Student: The target is VacJ from Phaeodactylibacter, with this sequence: MDFYKINRTALVVKPKPALIEWANEVFPEQPLDYADMDQHDEADIFLLPDFEDVEDVLSHLKANVEDLLSVLLEGWSLDENDWPETLDWALFERFYDYHVETMVTDTIEED

The starting antibody Fv is: VH: QVQLVQSGAEVKKPGSSVKVSCKASGYKFTSLPIHWVRQAPGQGLEWMGWINPKNDDTQYNEKFKGRVTITADKSTSTAYMELSSLRSEDTAVYYCARGWFLFAYWGQGTTVTVSS VL: DIQMTQSPSSLSASVGDRVTITCKASQNVGRNLAWYQQKPGKAPKSLISSANRLQSGVPSRFSGSGSGTDFTLTISSLQPEDFATYFCQQGFSMPLTFGQGTKVEIK

Folding the sequences together gives this model.
């Protein structure tokens, strides 16, 4: 196995119970229980550009939160009429826990 | 209500170009990408490319490399797909669709017929 | 490119029948799979996203299952309005690709 350090920032997002409550409101015939979910299967990782500071990462995420939420919510419903009306940072923090990692190693040589 | 309305049917000669429009309404045009997908008679669906109207970023299926151009006009909330050097095998219904990776809303389709 | 292969290419069924359509991806796509219904002369209509999430307004007789490479669309009790062509689509990587379609015809 080989190891390739990359200059990227990893954003890890994980569902919070409020996201599952929303999903159950939209799809009441297929209810989910947050306590029974394998959060590993519902977590997403986004490889962002390299940033000098964590504060710059946060500013970048806040400036692009509408896109970030629309990508995540598209995985739940293709109809934006099912989505919350306002896709803002408050909604992101209500639906997701997140953390940022700056030491990223790829085990596949990039083509 | 979200709606994608496409331009009308076209009959073209081989070697010419076609430009199909897709006018979006019922949502903020820059909030989601527009994709172009075609369907030849009796065939499956074939992804051609997409545009993010927020920043005009595009990506094309390599099968159409050099022949397809996708653009967007924010002032009219309209996306365009132009296919050049038309061949008879380009005869198809051309759809626009909205989404990042999966599509809830599709245009009604535009039939393009390329005949010699 | 990820190839999507549907089985069967066509089938004949009667109203009330249970219909099962399969879709196989040439590589792991996780749950990034959608199902569409298309009637002649019409644009595709989304039925299911993320392998098993029924879209709003789609009848509960439709269901999806699977992950990775093997996926199934099921219609538990076929209705007259369900005679159509069904497509799967992977949303994992570009170019986005579709199955060749399964035509469901009246017997």
């Amino acid at each position: 196995m080989d190891f390739y350090k990359i200059n990227r920032t990893a954003l890890v997002v994980k569902p919070k119970p409020a996201l599952i409550e929303w999903a159950n409101e939209v799809f009441p015939e297929q209810p989910l229980d947050y306590a029974d979910m394998d959060q590993h299967d519902e977590a997403d990782i986004f490889l962002l550009p390299d940033f000098e500071d964590v504060e710059d990462v946060l500013s970048h995420l806040k400036a692009n939160v509408e896109d970030l939420l629309s990508v995540l919510l598209e995985g739940w419903s293709l109809d934006e009429n099912d989505w919350p009306e306002t896709l803002d940072w408050a909604l992101f923090e209500r639906f997701y826990d997140y953390h940022v990692e700056t030491m990223v190693t790829d085990t596949i040589e990039e083509d | 209500q979200v709606q994608l309305v496409q331009s009308g049917a076209e009959v073209k000669k081989p070697g010419s170009s076609v430009k199909v429009s897709c006018k979006a309404s019922g949502y903020k045009f820059t909030s989601l990408p527009i994709h172009w997908v075609r369907q030849a008679p009796g065939q499956g669906l074939e992804w051609m490319g997409w545009i993010n109207p927020k920043n005009d970023d595009t990506q094309y299926n390599e099968k159409f490399k050099g022949r397809v151009t996708i653009t967007a006009d924010k002032s009219t909330s309209t996306a365009y797909m132009e296919l050049s050097s038309l061949r008879s095998e380009d005869t198809a219904v051309y759809y626009c669709a909205r989404g990042w990776f999966l599509f809830a809303y599709w245009g009604q389709g535009t039939t393009v017929t390329v005949s010699s | 490119d990820i190839q999507m292969t549907q089985s069967p290419s066509s089938l004949s069924a009667s109203v009330g029948d249970r219909v099962t359509i399969t879709c196989k991806a040439s590589q792991n796509v996780g749950r990034n799979l959608a199902w569409y219904q298309q009637k002649p002369g019409k644009a595709p209509k989304s039925l299911i996203s993320s392998a098993n999430r029924l879209q709003s307004g789609v009848p509960s007789r439709f269901s999806g299952s699977g992950s990775g490479t093997d996926f199934t669309l099921t219609i538990s009790s076929l209705q007259p309005e369900d005679f159509a062509t069904y497509f799967c689509q992977q949303g994992f990587s570009m170019p986005l690709t579709f199955g060749q379609g399964t035509k469901v015809e009246i017997k």

Tutor: All structures and binding effects here are inferred by computation, not observed.

Student: Numbering each chain sequentially, with target residues unprefixed, take H:F101Y with L:S49K. H:F101 makes a backbone hydrogen bond to E74, and L:S49 rests against L78. Is the pair favourable or unfavourable for binding?

Tutor: Unfavourable, as predicted, so the start remains the reference. No reliable pose emerges. Lysine may be too long and charged beside the hydrophobic L78, but either mutation could be responsible.

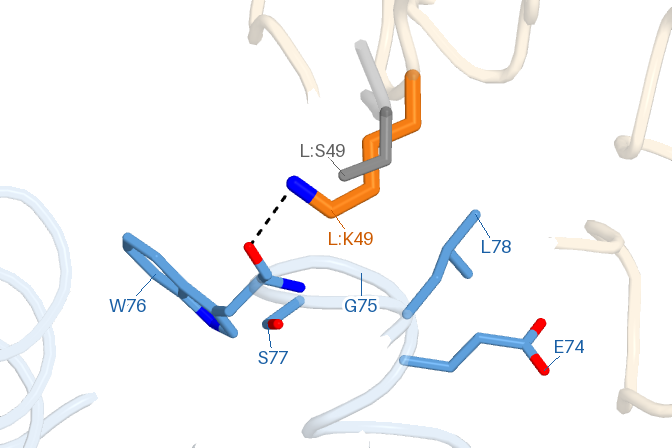
L:S49K near target E74, W76 and L78, with the old side chain gray, the new one orange and target residues blue. Throughout, dashed lines are the polar contacts of just the one model drawn; some don't hold up in repeat predictions, and the text doesn't count them.

Student: Suppose H:L32Y, H:G99E, L:R53G and L:L54H were present. H:L32 contacts W83, H:G99 grazes E74, L:R53 pairs with E42 and lies against W76, and L:L54 skims F27 and Q30. Would this be a poorer binder?

Tutor: Yes, a poorer one is predicted, with an uncertain pose. Removing an arginine and adding a glutamate plausibly suits this acidic surface badly.

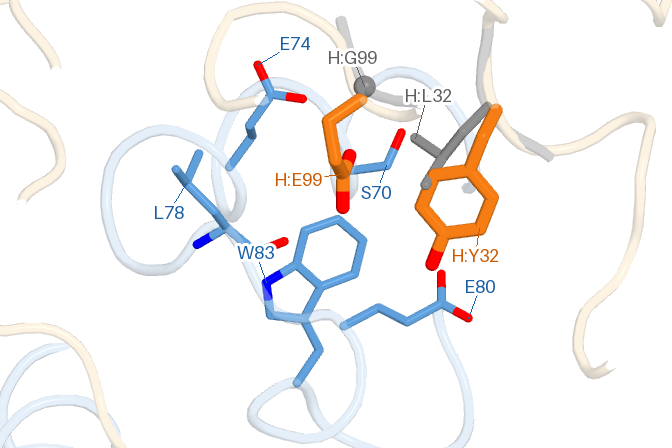
H:L32Y and H:G99E, laid onto the reference pose, near target E74, E80 and W83.

Student: L:L54M alone changes that leucine skimming F27 and Q30. Does it strengthen, weaken or preserve binding?

Tutor: Preserves it, by this estimate, and the reference stays. Methionine keeps the same faint contacts, as might be expected of a similar hydrophobic residue at the edge. Elsewhere, H:K54 gains packing against D67, while L:R53 loses its salt bridge to E42.

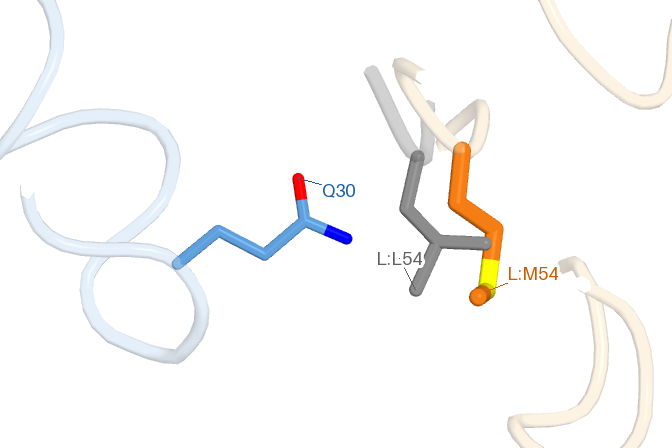
L:L54M beside target Q30.

Student: Consider H:R98Q, H:G99E, H:F101V and H:L102M in CDR-H3. H:R98 forms a salt bridge with E80, H:G99 brushes E74, H:F101 and H:L102 hydrogen-bond to E74 through their backbones, and H:L102 also meets L78. Favourable or unfavourable?

Tutor: The prediction is unfavourable, without a trustworthy pose. The loop loses a positive charge and gains a negative one near target glutamates, a likely cost, though no mutation is isolated.

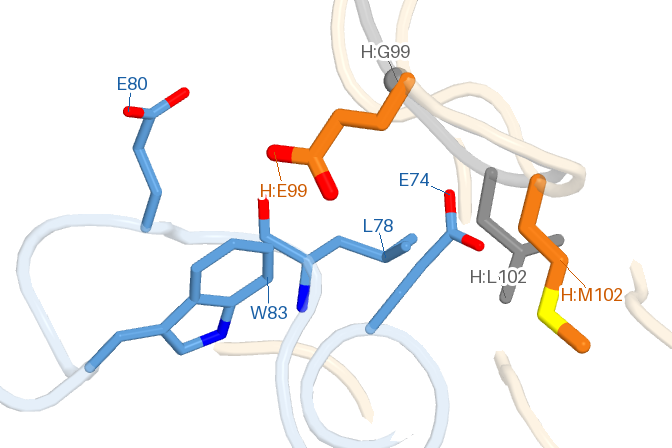
H:G99E and H:L102M near target E74, L78 and E80.

Student: Suppose only L:R53K were present, replacing the arginine that engages E42 and W76. Would binding suffer?

Tutor: Yes, it is predicted to, and the pose is unresolved. Lysine keeps the charge, so arginine's shape probably matters: its flat guanidinium can lie against an aromatic ring while hydrogen-bonding to a carboxylate.

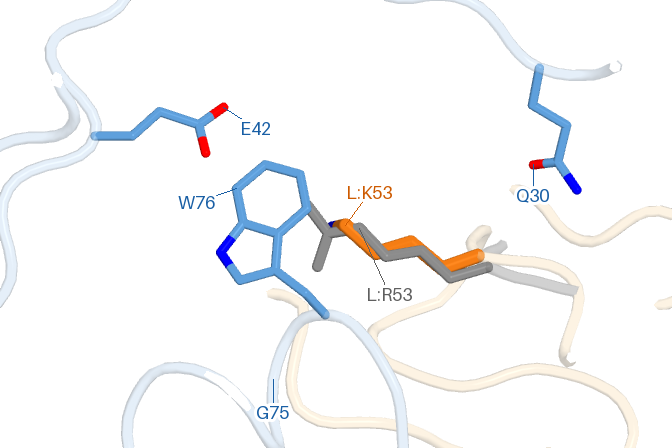
L:R53K near target E42 and W76.

Student: What is your best estimate for H:L102T with H:A104Y? Both original residues contact L78, and the H:L102 backbone bonds to E74.

Tutor: They greatly strengthen binding, by this estimate, and this candidate becomes the reference. H:T102 retains L78 but loses the E74 bond, while H:Y104 covers both L78 and D79. Less crowding at H:102 or broader contact at H:104 could explain the gain.

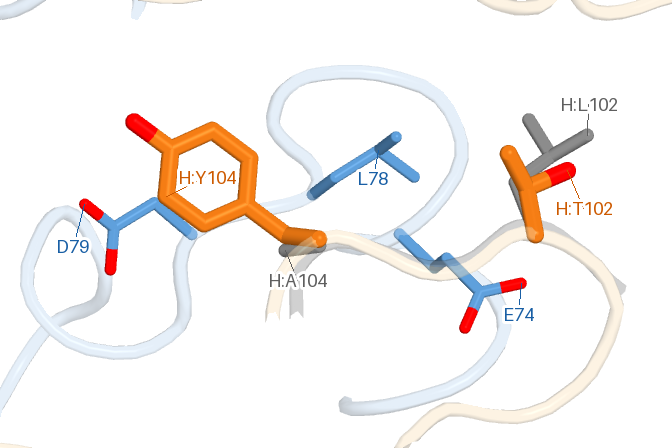
H:L102T and H:A104Y near target E74, L78 and D79.

Student: H:Y104D replaces that tyrosine lying against L78 and D79. Is it favourable or unfavourable?

Tutor: Strongly unfavourable in the prediction, with no dependable pose. Aspartate probably offers little to L78 and repels D79.

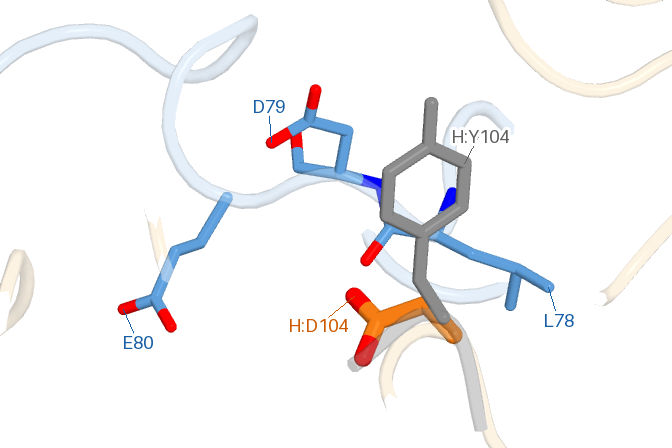
H:Y104D, laid onto the reference pose, near target L78, D79 and E80.

Student: Suppose we had H:Y27L and H:L32Y, where H:Y27 grazes E80 and H:L32 sits against W83. Would the binder be poorer?

Tutor: Yes, far poorer by prediction, and its placement is uncertain. Tyrosine may fit badly beside W83, or losing H:Y27 may disturb CDR-H1.

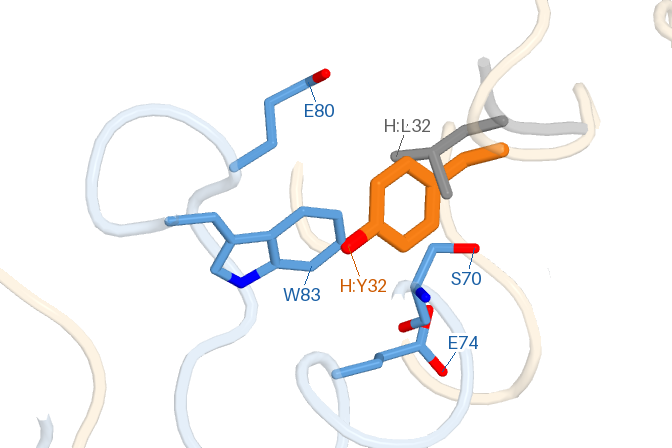
H:L32Y, laid onto the reference pose, near target E80 and W83.

Student: H:T102A shortens a side chain touching L78. Does it strengthen, weaken or preserve binding?

Tutor: Strengthens, by this estimate, giving a new reference. Alanine still reaches L78. A methyl group seems sufficient there, and it may avoid burying threonine's hydroxyl.

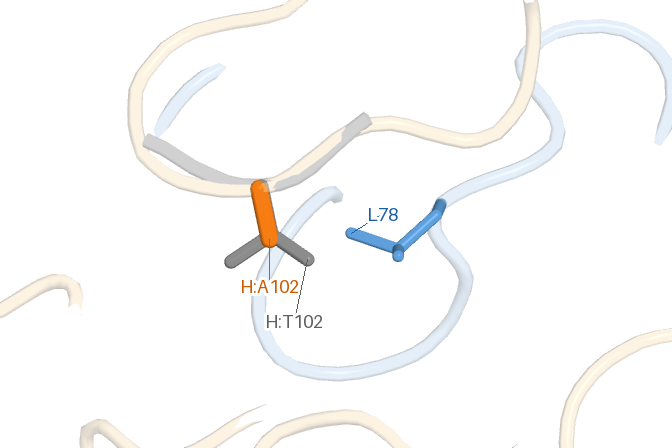
H:T102A beside target L78.

Student: Take H:F29T, H:Y104A, L:S50R and L:N52R together. H:F29 and L:N52 have no stable target contact, H:Y104 covers L78 and D79, and L:S50 hydrogen-bonds to the G75 backbone. Favourable or unfavourable?

Tutor: Favourable, as computed, and this is now the reference. L:R50 forms a salt bridge with D44 and rests on G75, while L:R52 brushes D41. H:A104 keeps L78 and D79, so those contacts need no ring. H:T29 meets E66 and bonds to E80 through its backbone.

Nearby, H:K28 gains a backbone bond to E80 and a salt bridge to E85, and H:S31 bonds to D67, while H:K28 and H:K54 lose their salt bridges to E66. Added positive charge and a resettled CDR-H1 may both help, but their shares are unknown.

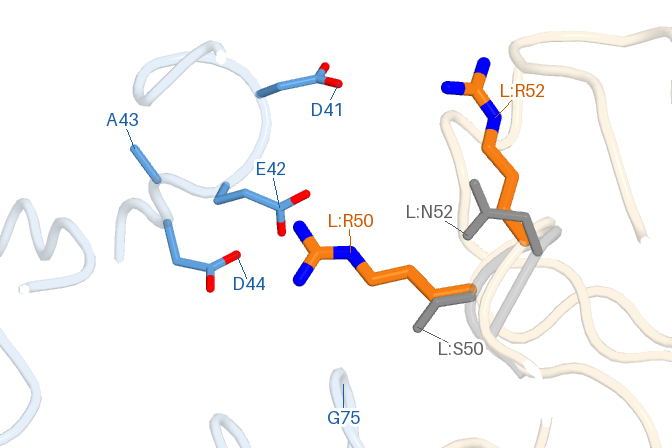
L:S50R and L:N52R near target D41, D44 and G75.

Student: Suppose H:T30N and H:F101K were present. H:T30 just reaches E66, and the H:F101 backbone bonds to E74. Would this be a poorer binder?

Tutor: Yes, the prediction is poorer. Both contacts persist, and others appear, including a salt bridge from H:K54 to E66, so the contacts don't explain the decline. The added lysine finds no salt bridge of its own.

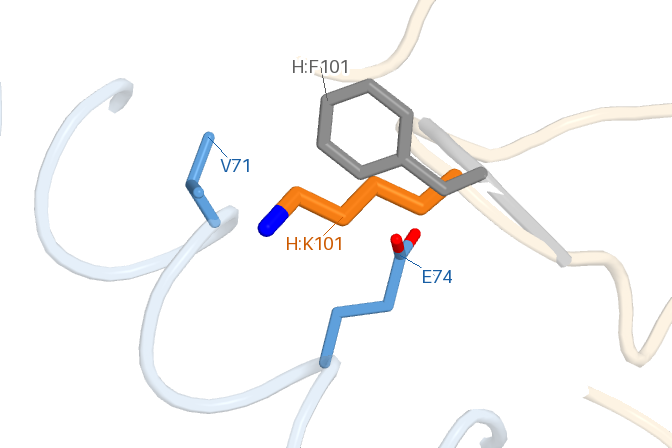
H:F101K near target V71 and E74.

Student: How would you estimate H:T30Q, H:L32F, L:R52L and L:L54F? The current residues graze E66, contact W83, brush D41 and lie against Q30, respectively.

Tutor: They weaken binding, by this estimate. H:Q30 and L:F54 keep their partners, and H:F32 reaches E80 as well as W83. L:L52 loses touch with the target, and L:R31 loses its salt bridge to D41. Poorer charge pairing there may outweigh the extra packing.

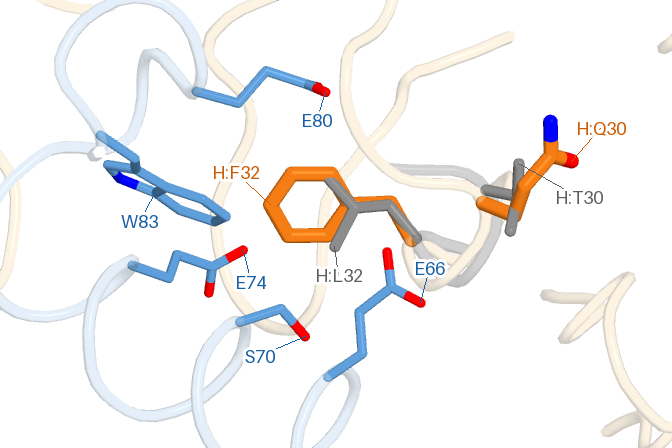
H:L32F and H:T30Q near target E66, E80 and W83.

Student: H:L32E and L:R52H replace the leucine on W83 and the arginine near D41. Favourable or unfavourable?

Tutor: Very unfavourable, as predicted, with no convincing pose. Glutamate puts negative charge at a hydrophobic contact near E80, and histidine is mostly neutral, so both could hurt.

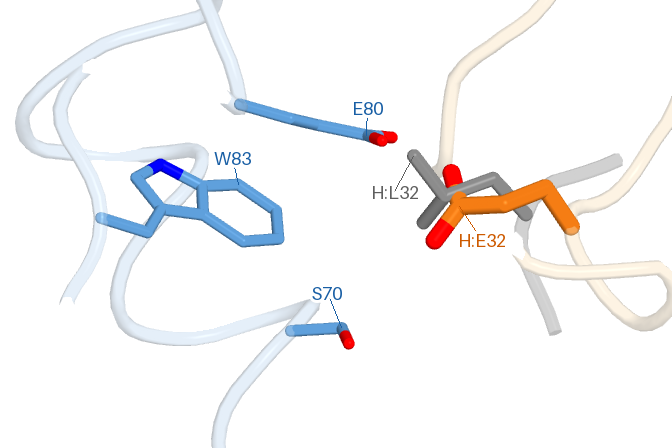
H:L32E near target S70, E80 and W83.

Student: Suppose H:G99P replaced the glycine grazing E74. Would the binder be poorer?

Tutor: Yes, it is expected to be much poorer. Proline presses against E74 and H:F101 gains V71, but H:W100 loses its packing against E74, and L:R31 its salt bridge to D41. CDR-H3 may need the small size or backbone freedom of glycine.

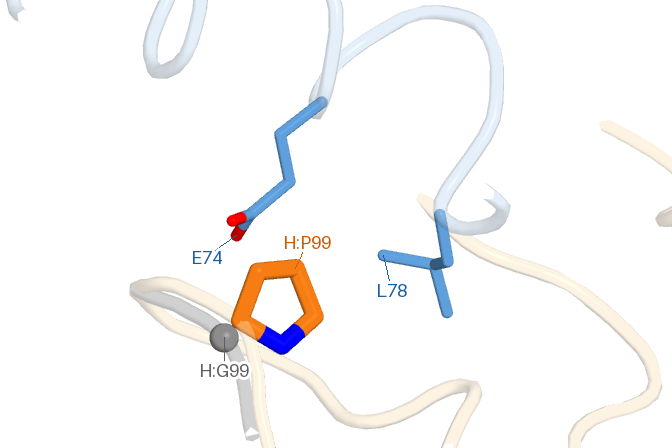
H:G99P near target E74 and L78.

Student: Consider H:T30V, H:A104I, L:R31Y and L:R53H. H:T30 skims E66, H:A104 contacts L78 and D79, L:R31 forms salt bridges with D41 and E42, and L:R53 engages E42 and W76. What is your estimate?

Tutor: Binding weakens sharply, by this estimate. H:V30 loses E66, while H:I104 keeps its partners. L:Y31 hydrogen-bonds to D41 and L:H53 stays on W76, but neither retains a salt bridge. That is a likely cause, even though L:R52 picks up E42. Lost CDR-H1 contacts with E66 and E85 may contribute.

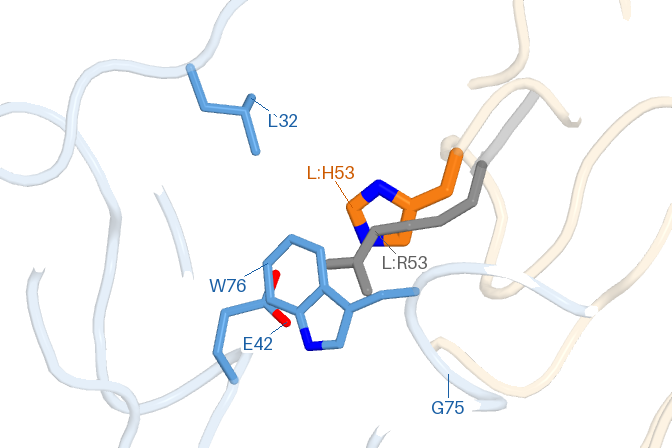
L:R53H near target E42, G75 and W76.

Student: Are H:R98Q and L:S49N favourable or unfavourable? H:R98 pairs with E80, and L:S49 touches L78.

Tutor: Markedly unfavourable in the model. L:N49 keeps L78 and adds a hydrogen bond to the E74 backbone, but H:Q98 only grazes E80, and H:T29 and H:S31 lose their holds on E66, E80 and D67. I suspect the missing salt bridge, though asparagine could also contribute.

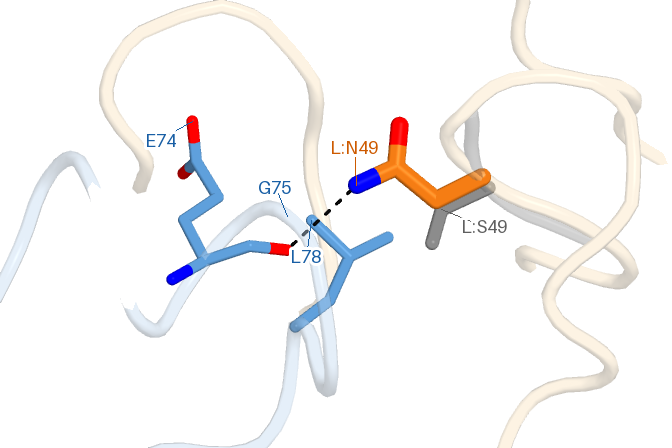
L:S49N near target E74, G75 and L78.

Student: Suppose H:T29F, H:A102G, L:R50S and L:R52N were present. H:T29 contacts E66 and E80, H:A102 meets L78, L:R50 engages D44 and G75, and L:R52 brushes D41. Would the binder be poorer?

Tutor: Yes, a poorer one is predicted. H:F29 and L:N52 make no lasting contact, and L:S50 bonds to the G75 backbone but loses D44. H:G102 exchanges L78 packing for a backbone bond to E74, and H:K28 returns from E80 and E85 to E66. This largely undoes the earlier combined change, supporting its value, although the glycine complicates the comparison.

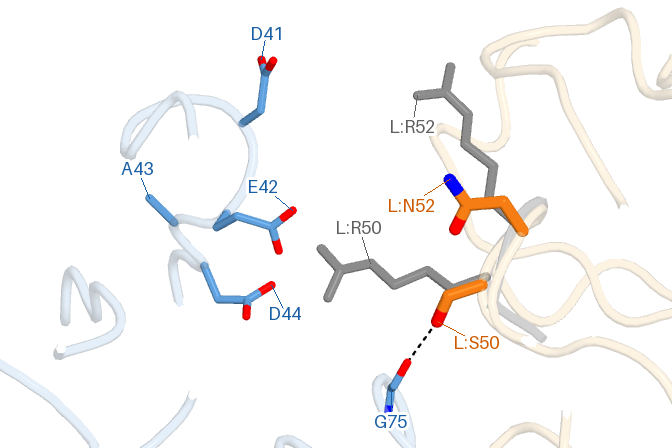
L:R50S and L:R52N near target D41, D44 and G75.

Student: Which design comes out best overall?

Tutor: The standing reference, carrying H:F29T, H:L102A, L:S50R and L:N52R, with H:104 back at alanine. It has a confidently modelled interface and is predicted to bind far better than the start.

Its sequence is: VH: QVQLVQSGAEVKKPGSSVKVSCKASGYKTTSLPIHWVRQAPGQGLEWMGWINPKNDDTQYNEKFKGRVTITADKSTSTAYMELSSLRSEDTAVYYCARGWFAFAYWGQGTTVTVSS VL: DIQMTQSPSSLSASVGDRVTITCKASQNVGRNLAWYQQKPGKAPKSLISRARRLQSGVPSRFSGSGSGTDFTLTISSLQPEDFATYFCQQGFSMPLTFGQGTKVEIK

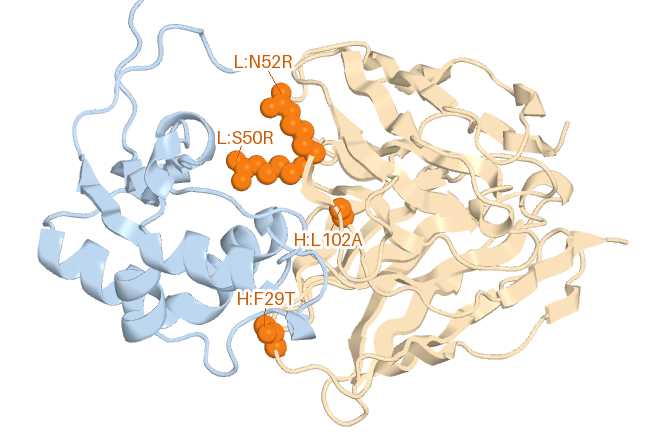
The whole final complex, with the target pale blue, the binder pale orange and side chains that differ from the start as orange spheres.

Student: What does this target want from a binder?

Tutor: The predictions favour well-placed positive charge around a compact hydrophobic centre. Arginines at L:31, L:50 and L:53 meet the acidic D41, E42 and D44, and even lysine does worse at L:53. H:R98 pairs with E80, H:K28 with E85, and H:K54 with D67.

In the centre, the favoured design puts small side chains around L78: H:A102, H:A104 and L:S49, though H:104 also accommodates tyrosine. H:L32 covers W83, and H:T29 accompanies a CDR-H1 arrangement that reaches E80. H:W100 lies across S70, V71 and E74, and H:Y105 hydrogen-bonds to D79 and N81, but neither was varied.

The predictions argue against aspartate at H:104, proline at H:99 and, from combined mutations only, glutamate at H:32 or H:99 and removal of the salt-bridging arginines. Extra lysines or aromatic rings bring no automatic benefit, so they favour charge or bulk only where it fits a partner on the target.